An aspartate on a beta strand, with a second aspartate two places along, marks the middle of this site on the DUF503 domain-containing protein from Desulfuromonadales. Neighbouring strands add arginines, and a helix with a phenylalanine and several glutamates runs along one side.

The target sequence: MVVGVLRLDIRLYDTQSLKQKRSQVNKITARLRSRYPVSVAEVGCQDLLQRAVIGLSMTAGSESQLESVFHKVESEIESCGFAELLDTDVEFLHYGEDFS

The starting binder, an antibody Fv: VH: QVQLVESGGGVVQPGRSLRLSCAASGFTFSLRNMHWVRQAPGKGLEWVALIRALSGKQYYADSVKGRFTISRDNSKNTVYLQVNTLRAEDTALYYCARRRFSDTPLLSATFDYWGQGTLVTVSS VL: QSVLTQPPSVSAAPGQMVTISCSGSSSNIGRYDVSWYQHLPGTAPKLLIYDNNKRPSGIPDRFSGSKSGTSVTLGITGLQTGDEADYYCGTLDFDKAIVVFGGGTKLTVL

Co-folded model of the target and the binder:
């Protein structure tokens, strides 16, 4: 079993209020949640109008499944038109059985 | 041991090209964002380029945009910098650097390992 | 011309203390954690401080970092001749969407 963690540092264009920011962040997280088998939330910069940090995780049988999904997630953000992906962090955590 | 080893520097005339390489070992290269940073003689550090781990999305400093291309080959644990249309001001020691994975939910541009650098000299 | 401003040089005697400042803006130090690097000529730069005030394994506690508003400070106590190096602050810049560094500070141990 492998768990993937992806963190996304996002610049949001033209947000003038926290209500507007919440709406844009909710569009992103809802789209990711509906299209991919991921858990997703805003995990940082909640009080900043034009920046959000979104964290997501996924459990899979292989690293290649995680890589494929996380690549698509990054492309989704890059193509959304109202946000820019500034940076990312990725970690894969392996959980095996101890049978020694 | 994490190790980054740059190569491919040399003396070239203005307008020519070089390909810099950075061979990585001792870590899971395919999951790490990789950067190039340079230092001109008598100057400070200047960030040059970034390539992301998964998407391979590339970012460049304005001073090199359109002339330099960063790439990676995860099967060879290598990041490359193609430096085209070289100018005198591109003379520098070029480092590759690995971005640290953050302990916190906030991202940062922290470079925990650097190579020794490869020297590019642009002279006529 | 660096985005982050550092003094060009500082000096002190062995055993003394120095501080090195790094000033930025709300688009960089005001939004992102800052790293410090030690650069001995002829060697690779070395991570000294990350996340404003944290030390990697192997960095002695006489090196410290702090942050106030849009400025950070590196503190070095018990100066040794081996501390003579260039020191750089670095962080992300939100508005430029790039990594930025200070101009560097040359520490001389007299």
């Amino acid at each position: 079993m492998v768990v993937g963690v992806l963190r996304l540092d996002i610049r949001l264009y033209d947000t003038q209020s926290l209500k507007q920011k919440r709406s844009q962040v909710n569009k992103i997280t809802a789209r990711l949640r509906s299209r991919y088998p991921v858990s997703v939330a805003e995990v940082g910069c909640q009080d900043l109008l034009q920046r959000a940090v979104i964290g997501l995780s996924m459990t899979a049988g292989s690293e290649s499944q995680l890589e494929s999904v996380f690549h698509k997630v990054e492309s989704e953000i890059e193509s959304c038109g109202f946000a820019e992906l500034l940076d990312t962090d990725v970690e894969f955590l392996h959980y095996g059985e101890d049978f020694s | 041991q994490v190790q980054l080893v740059e190569s491919g520097g040399g003396v070239v005339q203005p307008g020519r090209s070089l390909r810099l390489s950075c061979a990585a070992s001792g870590f899971t290269f395919s999951l790490r964002n990789m950067h190039w940073v340079r230092q001109a003689p008598g100057k400070g550090l200047e960030w040059v380029a970034l390539i992301r781990a998964l998407s391979g999305k590339q970012y460049y400093a304005d001073s090199v945009k359109g002339r330099f291309t960063i790439s990676r080959d995860n099967s060879k644990n290598t990041v490359y910098l193609q430096v085209n249309t070289l100018r005198a001001e591109d003379t520098a020691l070029y480092y590759c650097a690995r971005r640290r994975f953050s302990d916190t939910p906030l991202l940062s541009a922290t470079f925990d390992y650097w190579g020794q650098g490869t020297l590019v000299t642009v002279s006529s | 011309q660096s985005v982050l401003t550092q003094p060009p040089s500082v000096s002190a005697a062995p055993g003394q203390m120095v501080t090195i400042s790094c000033s930025g803006s709300s688009s960089n130090i005001g939004r992102y954690d800052v790293s410090w690097y030690q650069h001995l000529p002829g060697t690779a730069p070395k991570l000294l401080i990350y996340d404003n005030n944290k030390r990697p394994s192997g960095i002695p506690d006489r090196f410290s970092g702090s942050k106030s508003g849009t400025s950070v400070t590196l503190g070095i106590t018990g100066l040794q001749t081996g501390d003579e190096a260039d020191y750089y602050c670095g962080t992300l810049d939100f508005d430029k969407a790039i990594v930025v560094f200070g101009g560097g500070t040359k520490l001389t141990v007299l």

Every structure and binding effect here is an in silico prediction, with nothing measured. Binder residues are marked HC (heavy chain) or LC (light chain) and numbered sequentially along each chain. Residues without a prefix, like those aspartates, D87 and D89, belong to the target. Each trial makes one or more swaps in the reference, the best design so far, and is compared with it.

What does HC L54Y do? This CDR-H2 leucine rests against F70 on the helix and V90 on a strand.

Prediction: The variant ranks far worse. The tyrosine keeps V90 but leaves F70 for E67 and H71. A compact, greasy side chain probably fits between helix and strand in a way the longer, polar-tipped ring cannot.

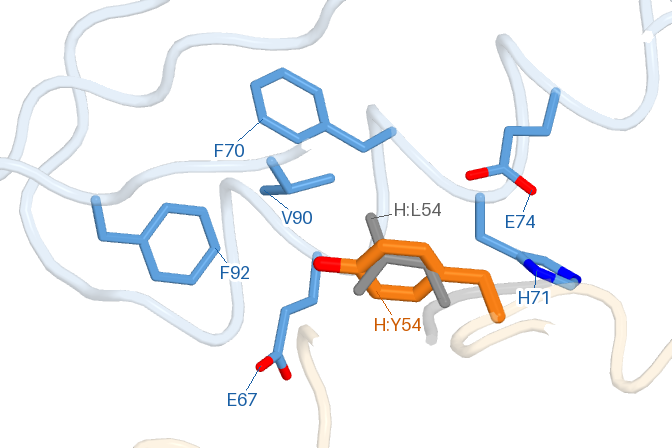
HC L54Y near F70, H71 and V90, with the old side chain gray, the new one orange and target residues blue. Each close-up shows one of several predicted models, with close polar atoms joined by dashes; only those that persist from model to model count as bonds in the text.

How does HC R52T fare? The arginine, also in CDR-H2, forms a salt bridge with E78, lies against L85 and hydrogen-bonds to the backbone of L86.

Prediction: It underperforms badly in silico, and no reliable binding pose emerges. Threonine has neither the reach nor the charge of arginine, so it likely cannot replace that link to helix and strand.

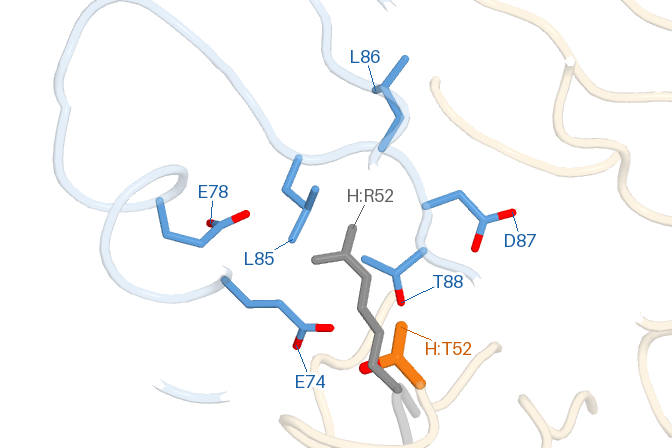
HC R52T beside E78, L85 and L86.

What happens when HC L107T is paired with LC F94S? The CDR-H3 leucine covers D9, D87, T88 and D89. The CDR-L3 phenylalanine touches R11, Q50, R51 and L86, and its backbone hydrogen-bonds to R11.

Prediction: The pair comes out behind. The threonine finds no lasting contact, and the serine only grazes R51. LC R31 loses its backbone bond to R51, while LC Y32 switches its hydrogen bond from D9 to R51. Small polar side chains probably leave too much surface uncovered, though the two effects cannot be separated.

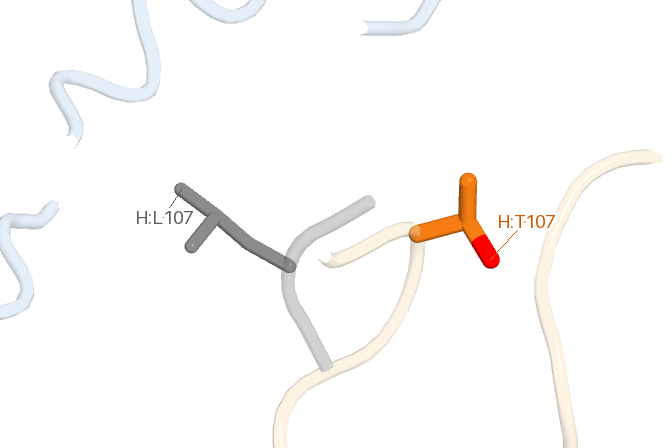
HC L107T, with the old binder laid onto the new pose and no target residue close enough to draw.

Where does HC L106F land? This CDR-H3 leucine sits against G44.

Prediction: The design ranks worse. The ring keeps G44 and also reaches C45, so the contacts do not explain the drop.

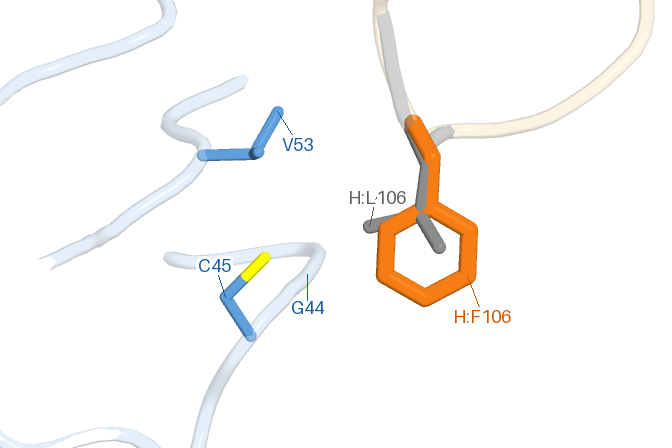
HC L106F next to G44 and C45.

What comes of HC L31W, in CDR-H1? The leucine leans on F92.

Prediction: Tryptophan underperforms in silico. It still touches F92 and adds packing and a hydrogen bond with E63. The bulky ring may be awkward to accommodate, but the contacts show no clear cause.

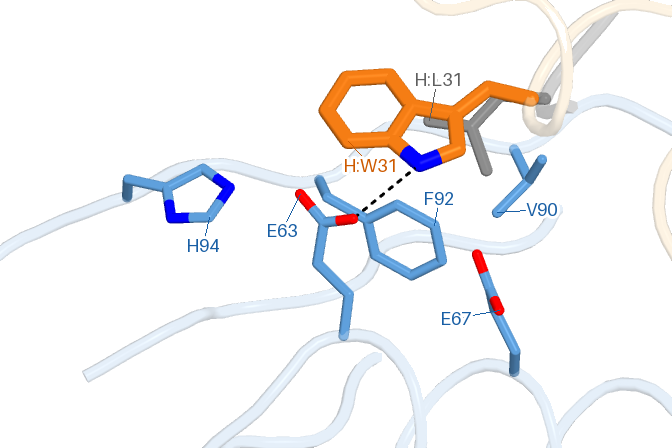
HC L31W with E63 and F92.

How does HC R52G compare? It removes the side chain that meets E78, L85 and the L86 backbone.

Prediction: This variant falls far behind, with no dependable pose. Glycine and threonine give the same result, which suggests that the modelled complex relies on the long, charged arginine.

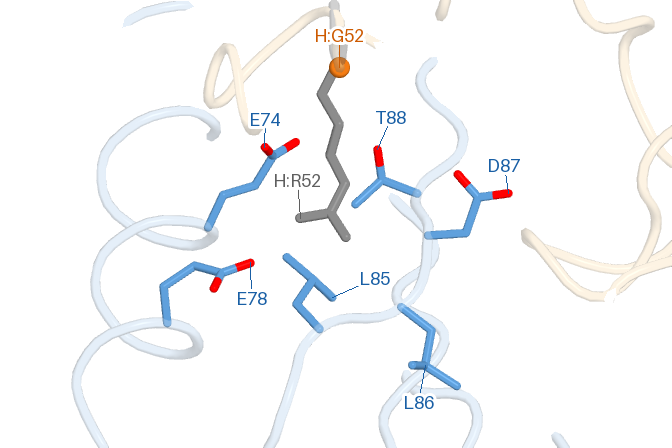
HC R52G laid onto the earlier design's pose, near E78, L85 and L86.

What is the effect of HC F101L? The CDR-H3 phenylalanine spreads over R7, D89, V90 and E91.

Prediction: Leucine comes out ahead, and this design becomes the reference. The smaller side chain keeps only D89 and E91. Elsewhere, HC N33 gains a hydrogen bond to T88, HC L54 reaches H71 and the HC S55 backbone bonds to E74, while HC K57 loses its salt bridge with E78. Removing the ring may let the neighbouring loops settle more comfortably.

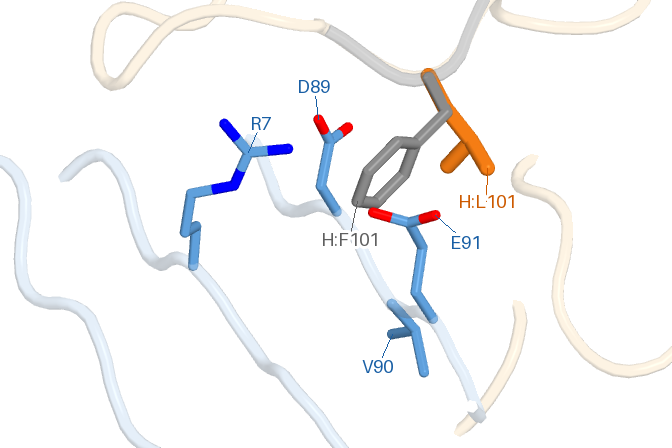
HC F101L among R7, D89, V90 and E91.

What does HC L106F do in this new background? The leucine still touches G44.

Prediction: The ranking is about level, so the swap is not kept. The ring now rests on C45 in place of G44, and the HC L107 backbone gains a bond to R51. The cost of this swap seems to depend on its surroundings.

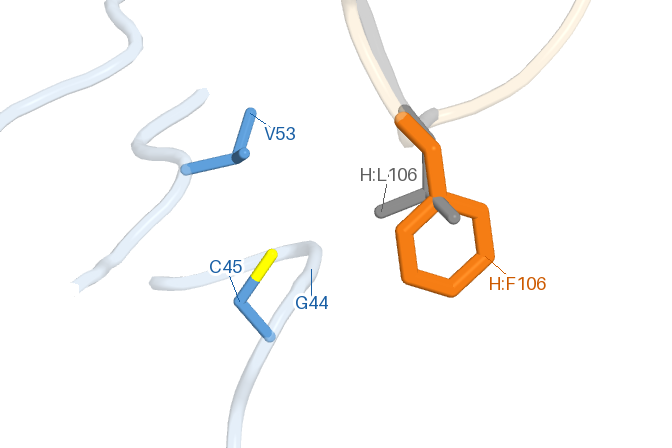
HC L106F beside G44, C45 and V53.

How do HC L54N and HC S102R fare together? The leucine now contacts F70, H71, E74 and V90, and the backbone of the CDR-H3 serine hydrogen-bonds to R7 and D89.

Prediction: Together they rank far worse and yield no trustworthy pose. Asparagine may be too polar for F70 and V90, and the new arginine could repel R7. Either swap, or both, could be responsible.

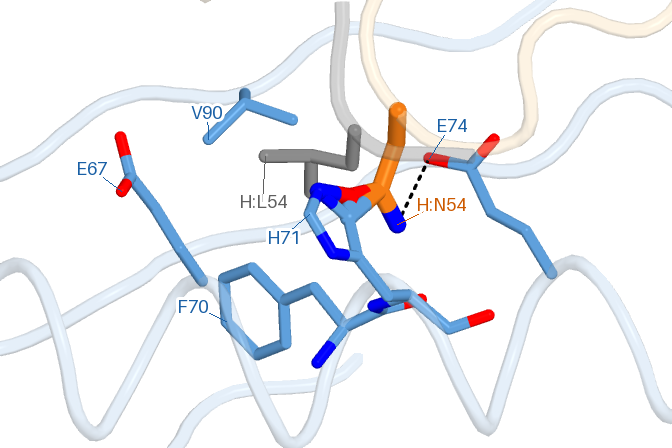
HC L54N near F70, H71, E74 and V90.

What follows from HC R99K? This CDR-H3 arginine lies against D87 and forms salt bridges with D87 and D89.

Prediction: Lysine outperforms arginine in silico and is carried forward. It makes the same contacts, and the HC L107 backbone picks up a bond to R51. The positive charge still suits the aspartates, and the slimmer tip may fit more easily beneath the loop.

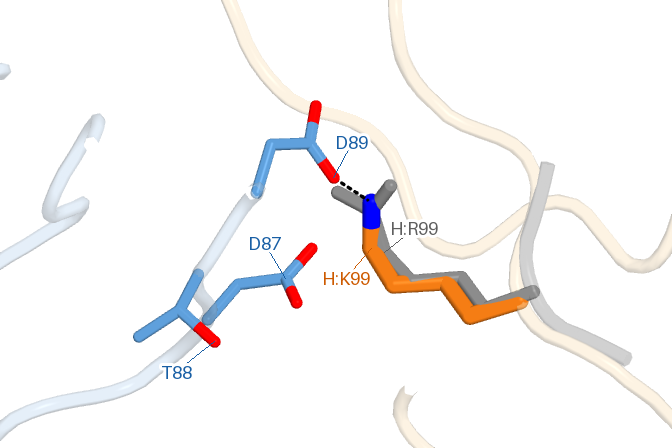
HC R99K facing D87, T88 and D89.

What about HC L107M with LC R31L? The leucine covers R7, D9, D87, T88 and D89. Both it and the CDR-L1 arginine bond to R51 through their backbones.

Prediction: The pair roughly ties, and the reference stands. Methionine extends the coverage to L8 and V53, both backbone bonds survive, and HC S102 adds a hydrogen bond to D89. A flexible hydrophobic chain appears acceptable at HC 107, although the swaps could be offsetting each other.

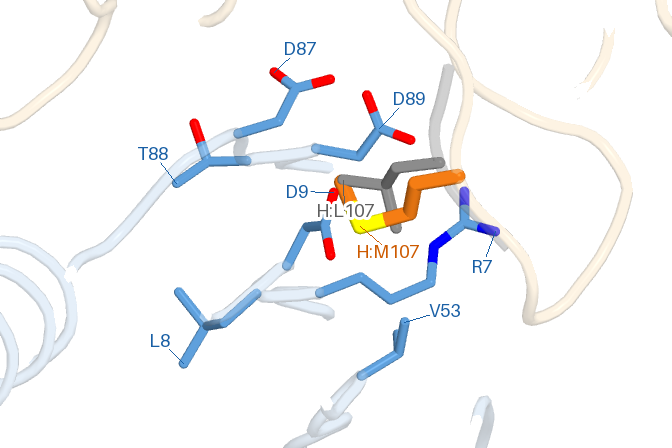
HC L107M over R7, L8, D9, V53 and D87 to D89.

How does HC L107P turn out? The starting point is the same leucine, spanning R7, D9 and D87 to D89, with its backbone bonded to R51.

Prediction: Proline ranks worse. It touches D9, C45, R51 and V53, giving up D87 to D89 and the backbone bond. Hydrogen bonds from HC S102 to R7, LC R31 to R51 and LC Y32 to D9 also go, while others form at HC N33, HC Y59 and HC P105. The short, rigid ring, which has no backbone NH, probably reshapes the loop.

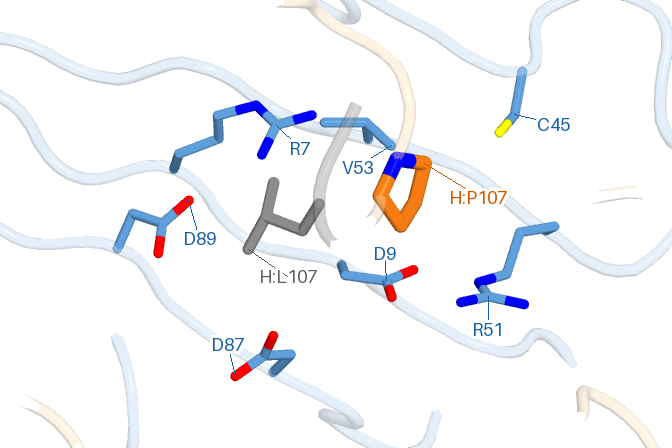
HC L107P with D9, C45, R51, V53, D87 and D89.

What does a negative charge do, in HC L106E? The leucine's contact is again G44.

Prediction: The ranking hardly moves, and leucine stays. Glutamate rests on C45, and HC P105 loses touch with V43. Since both a ring and an acid can match leucine in these later designs, this position probably contributes little that is specific.

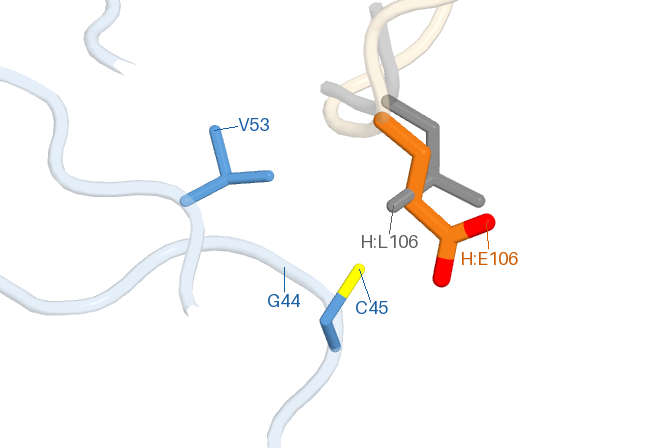
HC L106E near G44, C45 and V53.

What do HC A109I and LC R31M do in combination? The CDR-H3 alanine just brushes D87, and the arginine's backbone bonds to R51.

Prediction: The combination comes out ahead, and both swaps enter the reference. Isoleucine sits against D87, while methionine keeps the backbone bond and also lies along R51. HC L107 now reaches L8, and LC Y32 presses on D9. Filling space by D87 could help, as could removing a positive charge near R51, but neither swap is tested alone.

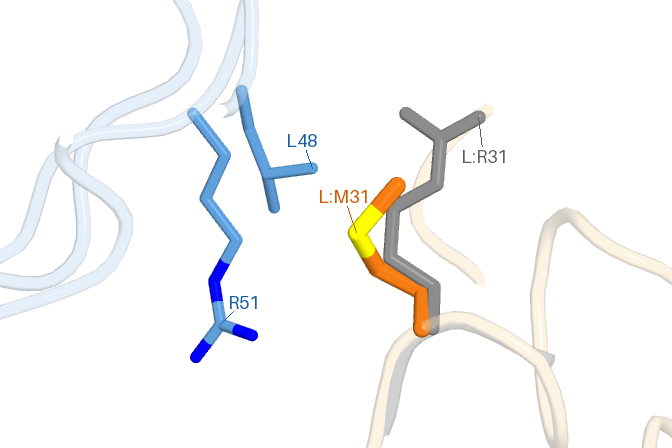
LC R31M beside L48 and R51.

Where does HC S102M rank? The serine bonds to R7 and D89 through its backbone, and to D89 through its hydroxyl.

Prediction: It finishes about even and is not adopted. Methionine loses the hydroxyl bond but keeps those of the backbone, which likely do most of the work here.

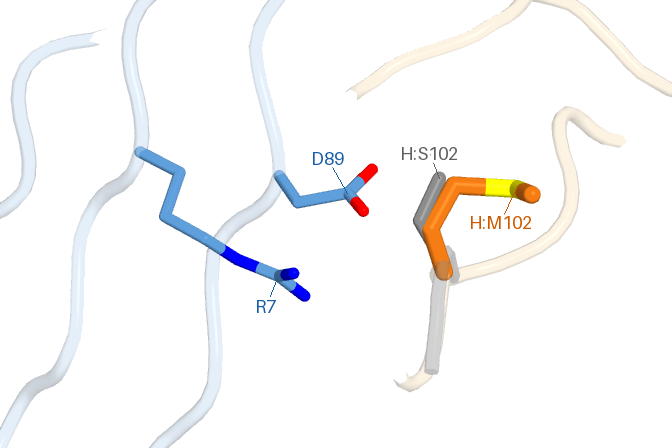
HC S102M next to R7 and D89.

The best design overall carries HC R99K, HC F101L, HC A109I and LC R31M. It ranks far better than the start in silico, and its interface is predicted with confidence.

Its sequence: VH: QVQLVESGGGVVQPGRSLRLSCAASGFTFSLRNMHWVRQAPGKGLEWVALIRALSGKQYYADSVKGRFTISRDNSKNTVYLQVNTLRAEDTALYYCARKRLSDTPLLSITFDYWGQGTLVTVSS VL: QSVLTQPPSVSAAPGQMVTISCSGSSSNIGMYDVSWYQHLPGTAPKLLIYDNNKRPSGIPDRFSGSKSGTSVTLGITGLQTGDEADYYCGTLDFDKAIVVFGGGTKLTVL

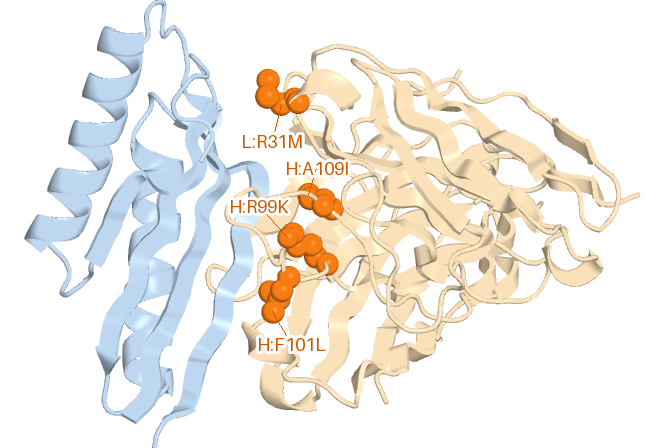
The final complex, with the target pale blue, the binder pale orange and side chains that differ from the start as orange spheres.

For this target, the predictions favor a binder built around the strand from L85 to E91. D87 and D89 want a positive partner at HC 99, with lysine ahead of arginine. HC 52 wants its arginine, which in the final model bonds to the backbone of L85 and L86 and no longer pairs with E78. Leucine is preferred at HC 54 against F70 and V90, at HC 101 over D89 and E91, and at HC 31 beside F92. HC 107 suits a sizeable aliphatic side chain that spans the strands and leaves its backbone free to bond with R51.

Around that core, the modelled interface uses backbone bonds from HC 102 to R7 and D89, and LC F94 against R11 and R51. Isoleucine at HC 109 and methionine at LC 31 are favored as a pair, while HC 106 is fairly tolerant. The predictions argue against short side chains at HC 52, proline at HC 107, bulky rings at HC 31, 54 and 101, and making HC 107 and LC 94 both small and polar.